# A helical minibinder against an Imm63 family immunity protein

## The starting design and its site

The target was an Imm63 family immunity protein from Chryseobacterium, or possibly one domain of it.

Target sequence: MNKKEIIKKIEEMIEKNLKQIVGIPDYLIPKVNIPNECAYPYLEVENNGTIFLVIRERGIEYERDICLDINDSIYKIFEKITFELAINEEKSNVNYSLERIKEKQKELMKLIVYLT

Starting binder, 68 residues: VAIAFDIAAISKDPRRVAIYLWLFNRRVDREDRARRRRRRRSARARREVEEILEILLDLYIESLRNEQ

Folding the sequences together gives this model.
């Protein structure tokens, strides 16, 4: 599968999953090969088909995590999205906790669909 | 911690708080997966990372509450 085909499949899967999880704000919508420089991860696809999850902010690269395949890239990028959604839901709880956030995140991840 | 990390400076920048909260959360998740392979070692080091996570979470939630 060449670079263009990989990108197209990733974008299709991102779009499909955005429909599965209602209420994802625009700033959390993941991009492919478009650096956002705003602390939220994006995906880079190299010419040889290698996929990275990247976090950059003001020119500093905080993370570059290799993805095993397209499905792994979907898993990793949506882990961050669902983490943020879970935090936003939990922030109103006087007794918020990371444990409750991660529990909410796991429930959201059950909605994620992958390539067959 | 290998990252030279100043909580006071980070607390002023919600984007950096969010980044570090995520990175430390990912570190814990990776350790939990590795633990099933019996590679995890130090309970003290784990407790230290969990304390950092609690601080970062408090800072991030406070920033989100103030942005409303």
């Amino acid at each position: 599968m060449n670079k263009k085909e990989i990108i197209k499949k990733i974008e299709e899967m991102i779009e499909k999953n955005l429909k599965q999880i209602v209420g994802i704000p625009d700033y959390l919508i993941p991009k492919v090969n478009i650096p956002n420089e705003c602390a939220y991860p994006y995906l880079e696809v190299e010419n040889n088909g290698t996929i990275f999850l990247v976090i950059r902010e003001r020119g500093i690269e905080y993370e570059r995590d290799i993805c095993l395949d397209i499905n792994d890239s979907i898993y990793k990028i949506f882990e961050k999205i669902t983490f943020e959604l879970a935090i936003n839901e939990e922030k109103s709880n006087v007794n918020y906790s990371l444990e409750r956030i991660k529990e909410k995140q796991k429930e959201l991840m059950k909605l994620i669909v992958y390539l067959t | 911690v290998a990252i030279a990390f100043d909580i006071a400076a980070i607390s002023k920048d919600p984007r950096r708080v969010a980044i570090y909260l995520w990175l430390f959360n990912r570190r814990v998740d990776r350790e939990d997966r590795a633990r099933r392979r019996r590679r995890r070692r130090s309970a003290r080091a784990r407790r230290e990372v969990e304390e950092i996570l609690e601080i970062l979470l408090d800072l991030y939630i406070e920033s989100l509450r103030n942005e409303q």

The binder sat on the target mainly through its second and third helices. Helix 2 ran between the target's C38–A39 loop, the strands carrying E57, Y62, E63 and D65, and the helix carrying E79, K80 and F83. Helix 3 lay against target I87, K91, Y96, L98 and I101.

All structures here, and all gains, losses and ties, are computational estimates rather than measurements. Each mutant was made from the running best and compared with it, and its swaps were carried forward only if it ranked higher. Swaps always name binder residues.

## Helix 2 between the target's loop and strands

The first mutant combined A18K, I19M and L23Y. Binder A18 had grazed target E84, I19 had packed against target A39, I55, E57 and Y62, and L23 had rested on target E63. It ranked lower than the start. K18 only brushed the surface, M19 kept just target A39 and Y62, and Y23 found no stable partner. The longer side chains apparently bought less packing than they gave up.

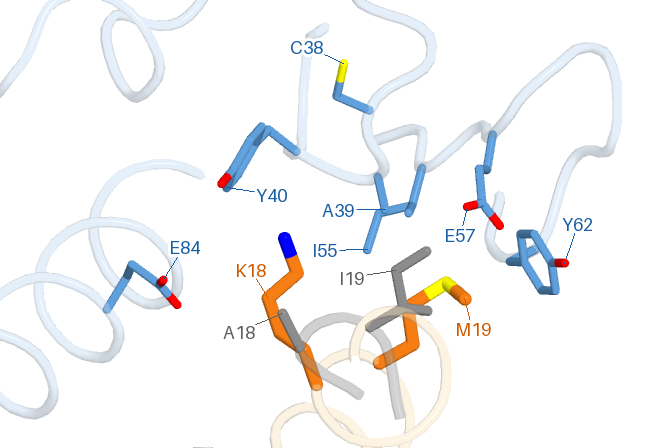
I19M and A18K near target A39, Y40, Y62 and E84, with old side chains gray, new ones orange and target residues blue. Each close-up shows one of several predicted models, with close polar atoms joined by dashes; the discussion ignores those that don't recur across predictions.

A18H and L23F revisited the alanine beside target E84 and the leucine on target E63. The pair was predicted to be harmful. H18 packed on target Y40 and hydrogen-bonded to K80 and E84, but F23 had no lasting contact and binder I19 left target I55. Those losses may have outweighed the histidine's new bonds.

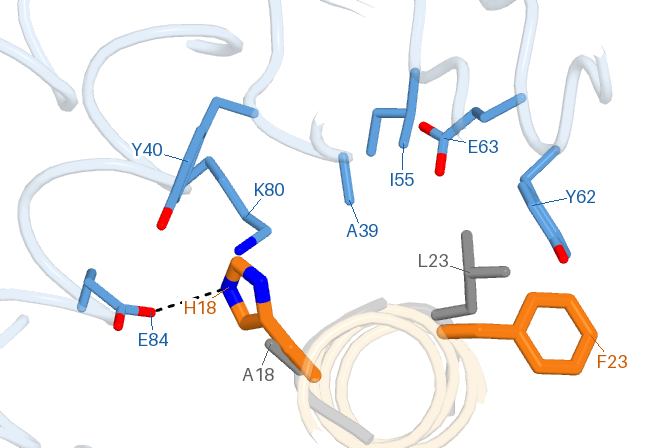
A18H and L23F near target Y40, E63, K80 and E84.

I19N and R26Y replaced the isoleucine lying across target A39, I55, E57 and Y62, and the arginine salt-bridged to target E63 and D65. This mutant ranked higher and became the running best. N19 hydrogen-bonded to the target's C38 backbone and to K80 while packing on A39 and Y40. Y26 lay on target L53, E63 and D65, with a hydrogen bond to D65. Elsewhere, binder R15 gained target Y27 and a salt bridge to E84, and the backbone of binder A18 bonded to target K80. A short amide plausibly suited the loop's exposed backbone, and a ring the strand surface, though neither swap was tested alone.

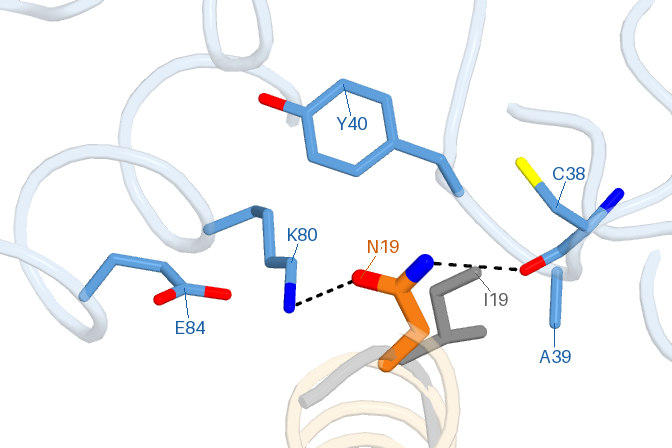
I19N near target C38, A39, Y40 and K80, with the old binder laid onto the new pose.

## The helix faces and the N-terminal loop

N25Y, L57Y and D58F put aromatic rings on both helices. N25 had touched target F83 and hydrogen-bonded to K102, L57 had packed among target Y96, S97, L98 and I101, and D58 had hydrogen-bonded to target Y96. The result ranked far lower. Y25 bonded to target Q105 instead, Y57 lost target S97 and L98, and F58 scarcely reached target Y96. Binder D29 also lost its salt bridge to target K102. The rings may have been too bulky to let the helices settle.

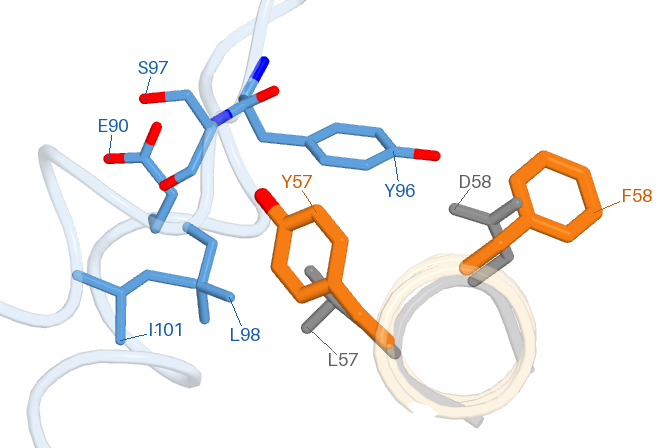
L57Y and D58F near target Y96, S97, L98 and I101.

Next came I3L, A18L and L23F. In the running best, I3 rested on target Y62, the A18 backbone bonded to target K80, and L23 packed on target I55 and Y62. The set was predicted to be very harmful. L18 reached target F83 and E84, but L3 and F23 had no stable contacts, and binder N19 lost its bond to the target's C38 backbone. Extra bulk at 18 or 23 may have shifted helix 2 away from that loop.

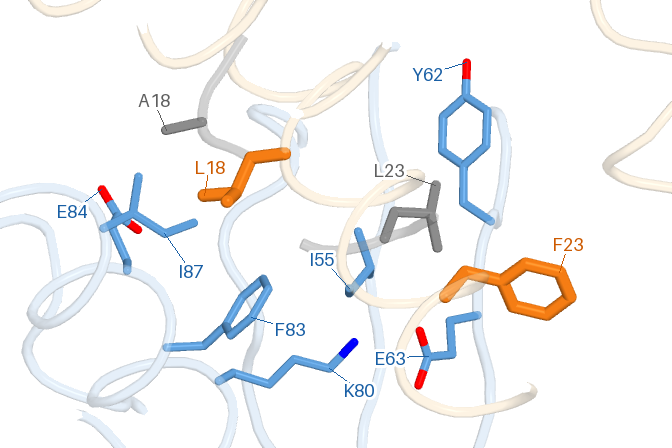
A18L and L23F near target I55, Y62, F83 and E84.

I3V, Y20I and R30Y all concerned the target's strands. I3 had touched target Y62, Y20 had packed on target A39, E57 and Y62 and hydrogen-bonded to the latter two, and R30 had paired with target E63 and D65. The ranking fell sharply. None of the replacements held a steady contact, and binder R16 lost its salt bridge to target E57. Removing both a hydroxyl and a positive charge probably left this acidic surface short of partners.

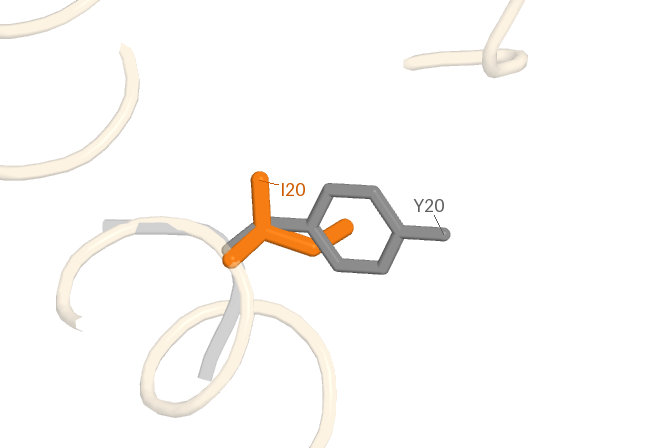
Y20I, with the old binder laid onto the new pose and no target residues drawn.

I3L returned alongside R16K, changing the isoleucine on target Y62 and an arginine that paired with target E57 close to the like charge of target R58. These swaps were predicted to be harmless, and neither was kept. L3 stayed on target Y62 and K16 preserved the salt bridge, suggesting that similar chemistry was enough at both positions.

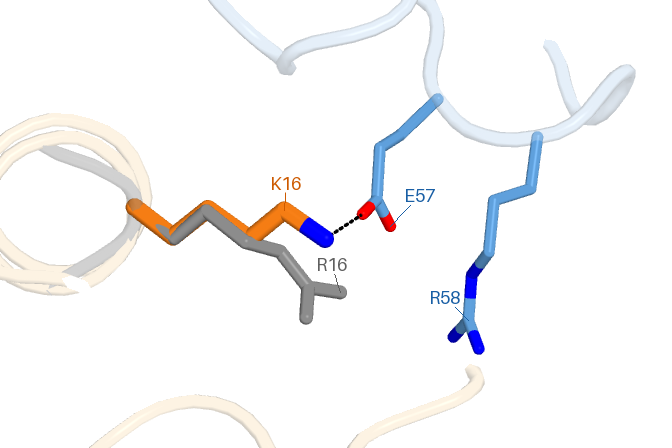
R16K beside target E57 and R58.

Another mutant carried A2P, N25Q and R30K. A2 had just skimmed target Y62, N25 had met target F83 and K102, and R30 had formed salt bridges with target E63 and D65. Together they were predicted to be helpful, and the mutant took over as the running best. P2 remained peripheral, Q25 packed on target F83 and K102, and K30 kept the salt bridges while also packing on target D65. Binder L57 gained target I87. Slightly better packing with charge pairing intact could explain the gain, but no one swap can be credited.

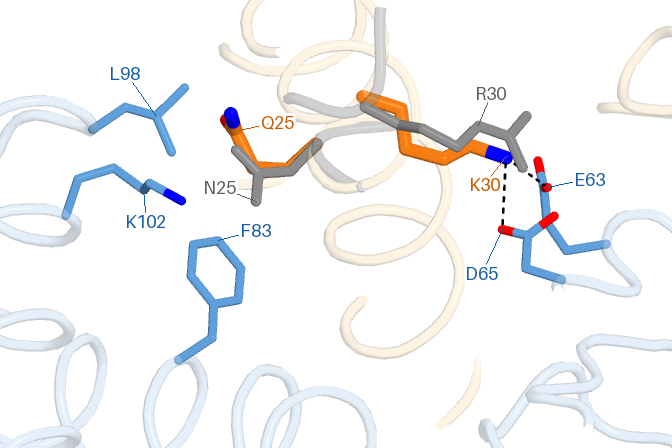
N25Q and R30K near target E63, D65, F83 and K102.

## Around target L98, Y96 and E84

K12G changed a helix 1 lysine with no regular target contact, and L53R changed the binder leucine resting on target L98. This mutant ranked lower. G12 was likewise out of contact and R53 still packed on target L98, so the contacts did not explain the drop. Glycine can loosen a helix, and a charged side chain may be a poorer neighbor for leucine.

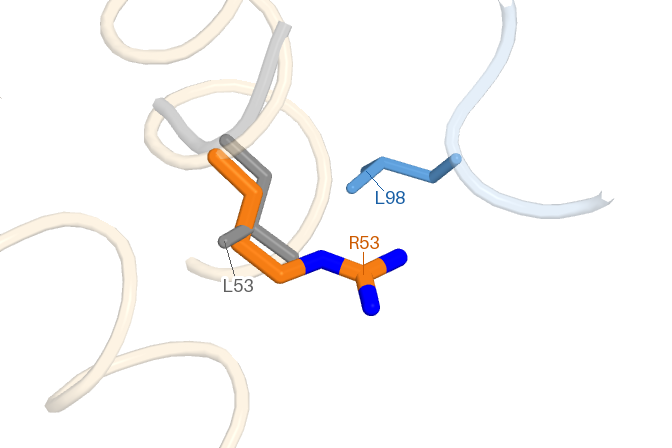
Binder swap L53R beside target L98.

L53R was then combined with I3L and R65Q. Binder L53 had touched target L98, and I3 target Y62. R65 had packed on target Y96 and hydrogen-bonded to the backbone of target K91 and N93. The predicted effect was harmful. R53 stayed on target L98, but L3 lost its contact and the backbone bond from binder A4 to target Y62 disappeared. Q65 kept only the bond to target K91, probably lacking arginine's reach across that loop.

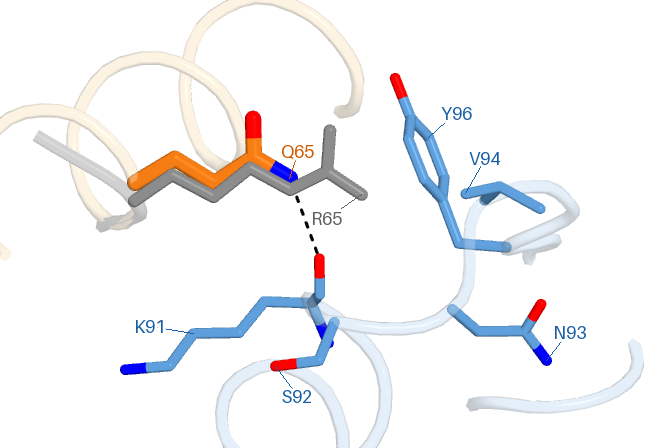
R65Q near target K91, N93 and Y96.

R15E and Y60S altered two partners of target E84. R15 had formed a salt bridge with it, lying on target Y27 and near K80, while Y60 had hydrogen-bonded to it and packed on target I87. The mutant ranked far lower. It could not be placed on the target with confidence, so no new contacts could be read. A negative charge facing target E84 and a serine too short to reach it were both plausible causes.

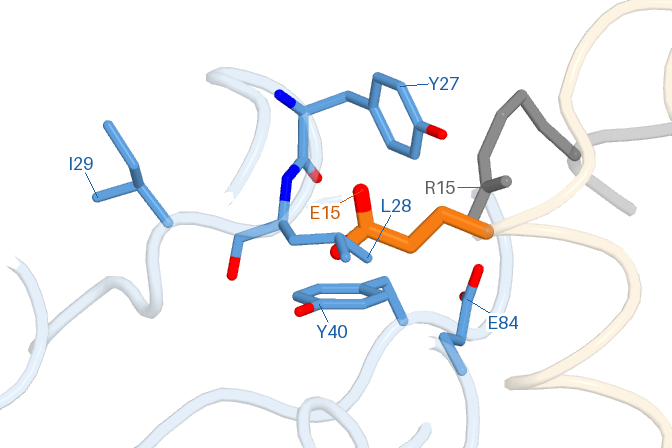
R15E near target Y27, Y40 and E84, with the mutant laid onto the earlier design's pose.

## The middle of helix 2 and the end of helix 3

N19Q, L23I and D58E were chemically modest swaps. N19 had bonded to the target's C38 backbone and K80, L23 had packed on target I55 and Y62, and D58 had bonded to target Y96. The combination was predicted to be strongly harmful. Q19 touched target C38 and A39 without hydrogen bonding, I23 traded target I55 for A39, and E58 hardly met target Y96. One extra methylene at 19 and at 58 seemed enough to misplace the polar groups.

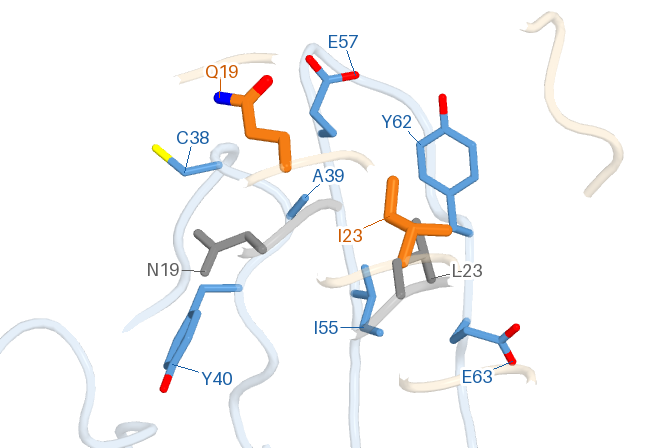
N19Q and L23I near target C38, A39, I55 and Y62.

W22D and Q25Y changed the tryptophan spread over target E79, K80 and F83 and the glutamine against target F83 and K102. This pair ranked much lower. D22 formed a salt bridge with target K80, but gave up F83 and sat near the like charge of target E63. Y25 again bonded to target Q105 and left K102. The new salt bridge was probably poor compensation for a broad aromatic surface.

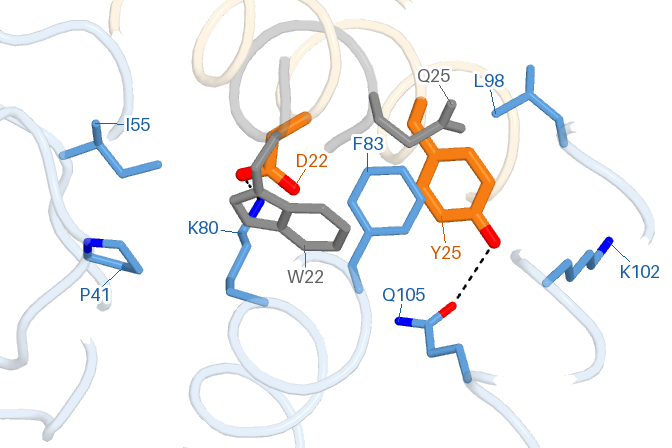
W22D and Q25Y near target K80, F83, K102 and Q105.

D58E appeared again with L64E, replacing the aspartate bonded to target Y96 and the leucine lying along target K91. The mutant ranked below the running best. E64 made a salt bridge with target K91, but E58 again only grazed target Y96, and binder R65 lost its bond to the target's N93 backbone. An exposed ion pair may have been worth less than the packing and hydrogen bonds surrendered.

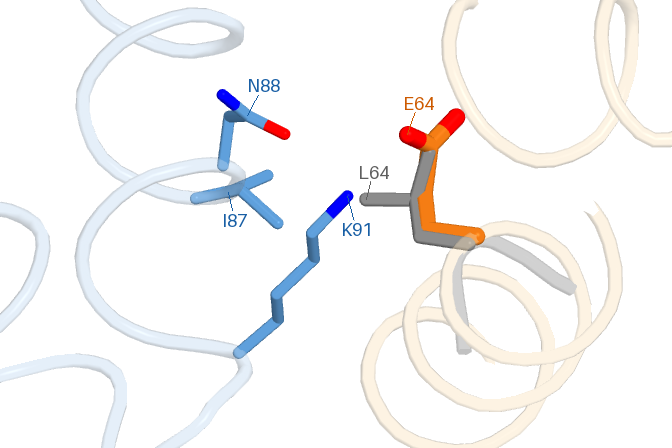
L64E near target I87, N88 and K91.

D29P, L64V and R65E were tried together. D29 had paired with target K102, L64 had packed on target K91, and R65 had held the target's K91 and N93 backbone while resting on Y96. The predicted harm was large. No reliable pose emerged, leaving the cause uncertain. Proline could have disrupted helix 2, and glutamate cannot donate hydrogen bonds to backbone carbonyls as arginine can.

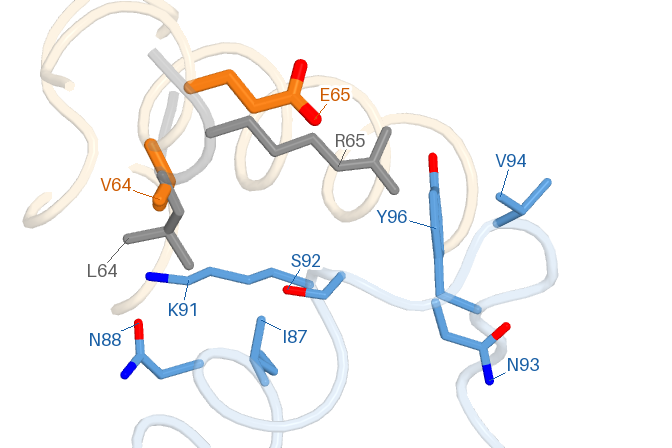
R65E and L64V near target K91, N93 and Y96, with the mutant laid onto the earlier design's pose.

## Strand surface and hydrophobic packing

A4Q and Y26F changed the alanine whose backbone bonded to target Y62 and the tyrosine that lay on target L53, E63 and D65, hydrogen-bonded to D65. The ranking was essentially unchanged, and the running best stayed. Q4 kept the backbone bond and added packing on target I60. F26 kept the packing without the hydrogen bond, suggesting that the ring mattered more than its hydroxyl.

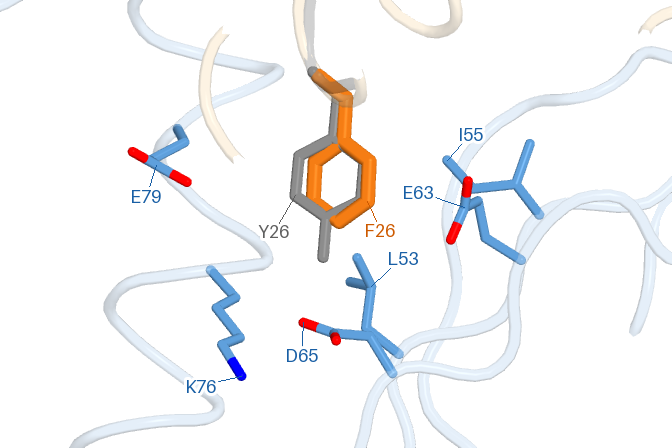
Y26F near target L53, E63 and D65.

R15H, W22F and I61L followed. R15 had met target Y27 and E84, W22 had covered target E79, K80 and F83, and I61 had packed on target I87, K91 and Y96. This set ranked lower. F22 and L61 kept those partners, with F22 adding target P41. H15 stayed on target Y27 but lost the salt bridge to E84, and binder L57 left target I87. The missing charge was a plausible cause, though it was not isolated.

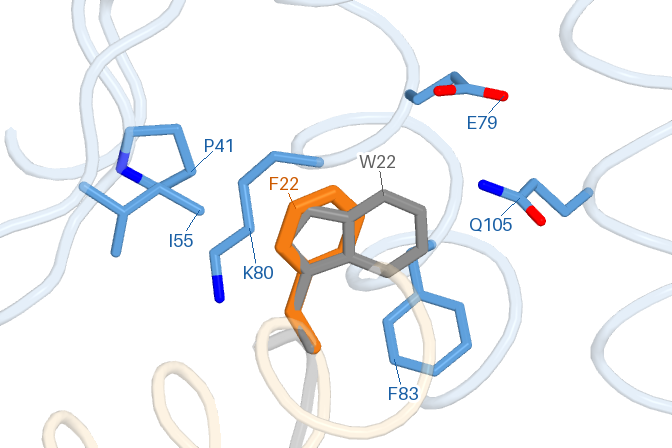
W22F near target P41, E79, K80 and F83.

L23Y and I61M replaced the leucine on target I55 and Y62 and the isoleucine on target I87, K91 and Y96. They were predicted to be harmful. Both kept their partners, Y23 adding target E63 and M61 adding target E90, but binder I3 and A4 lost target Y62. The new side chains may have gained local contact at the expense of the N-terminal loop.

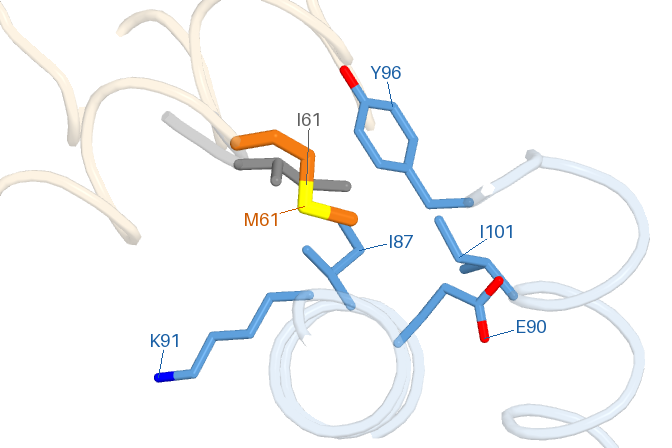
I61M near target I87, E90, K91 and Y96.

## What the target wants from a binder

The best design overall carried I19N and R26Y, followed by A2P, N25Q and R30K. It ranked far higher than the start and had a confidently predicted interface.

Final binder: VPIAFDIAAISKDPRRVANYLWLFQYRVDKEDRARRRRRRRSARARREVEEILEILLDLYIESLRNEQ

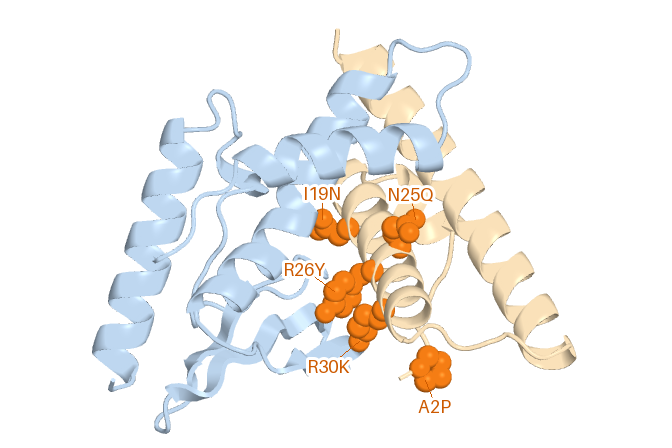
The whole final complex, with the target pale blue, the binder pale orange and side chains that differ from the start as orange spheres.

Since every mutant combined swaps, preferences at single positions remain inferences. On helix 2, the predictions favored a short amide at 19 for the target's C38 backbone and K80, tyrosine at 20 for target E57 and Y62, and a large aromatic at 22 over target F83. They favored leucine at 23, glutamine at 25 and an aromatic ring at 26. Positive side chains at 15, 16, 27 and 30 matched target E84, E57, E63 and D65, while binder D29 paired with target K102.

On helix 3, the predictions favored branched aliphatic side chains at 53, 57, 61 and 64 against target L98, I101, I87 and K91. Aspartate at 58 bonded to target Y96, tyrosine at 60 to target E84, and arginine at 65 to the backbone of the target's loop around N93.

The predictions argued against enlarging binder A18, placing rings at 23 or 25, lengthening N19 or D58, and removing the positive charge at 15, 30 or 65. They also disfavored trading hydrophobic packing for a new salt bridge, or adding local contacts that cost existing hydrogen bonds elsewhere.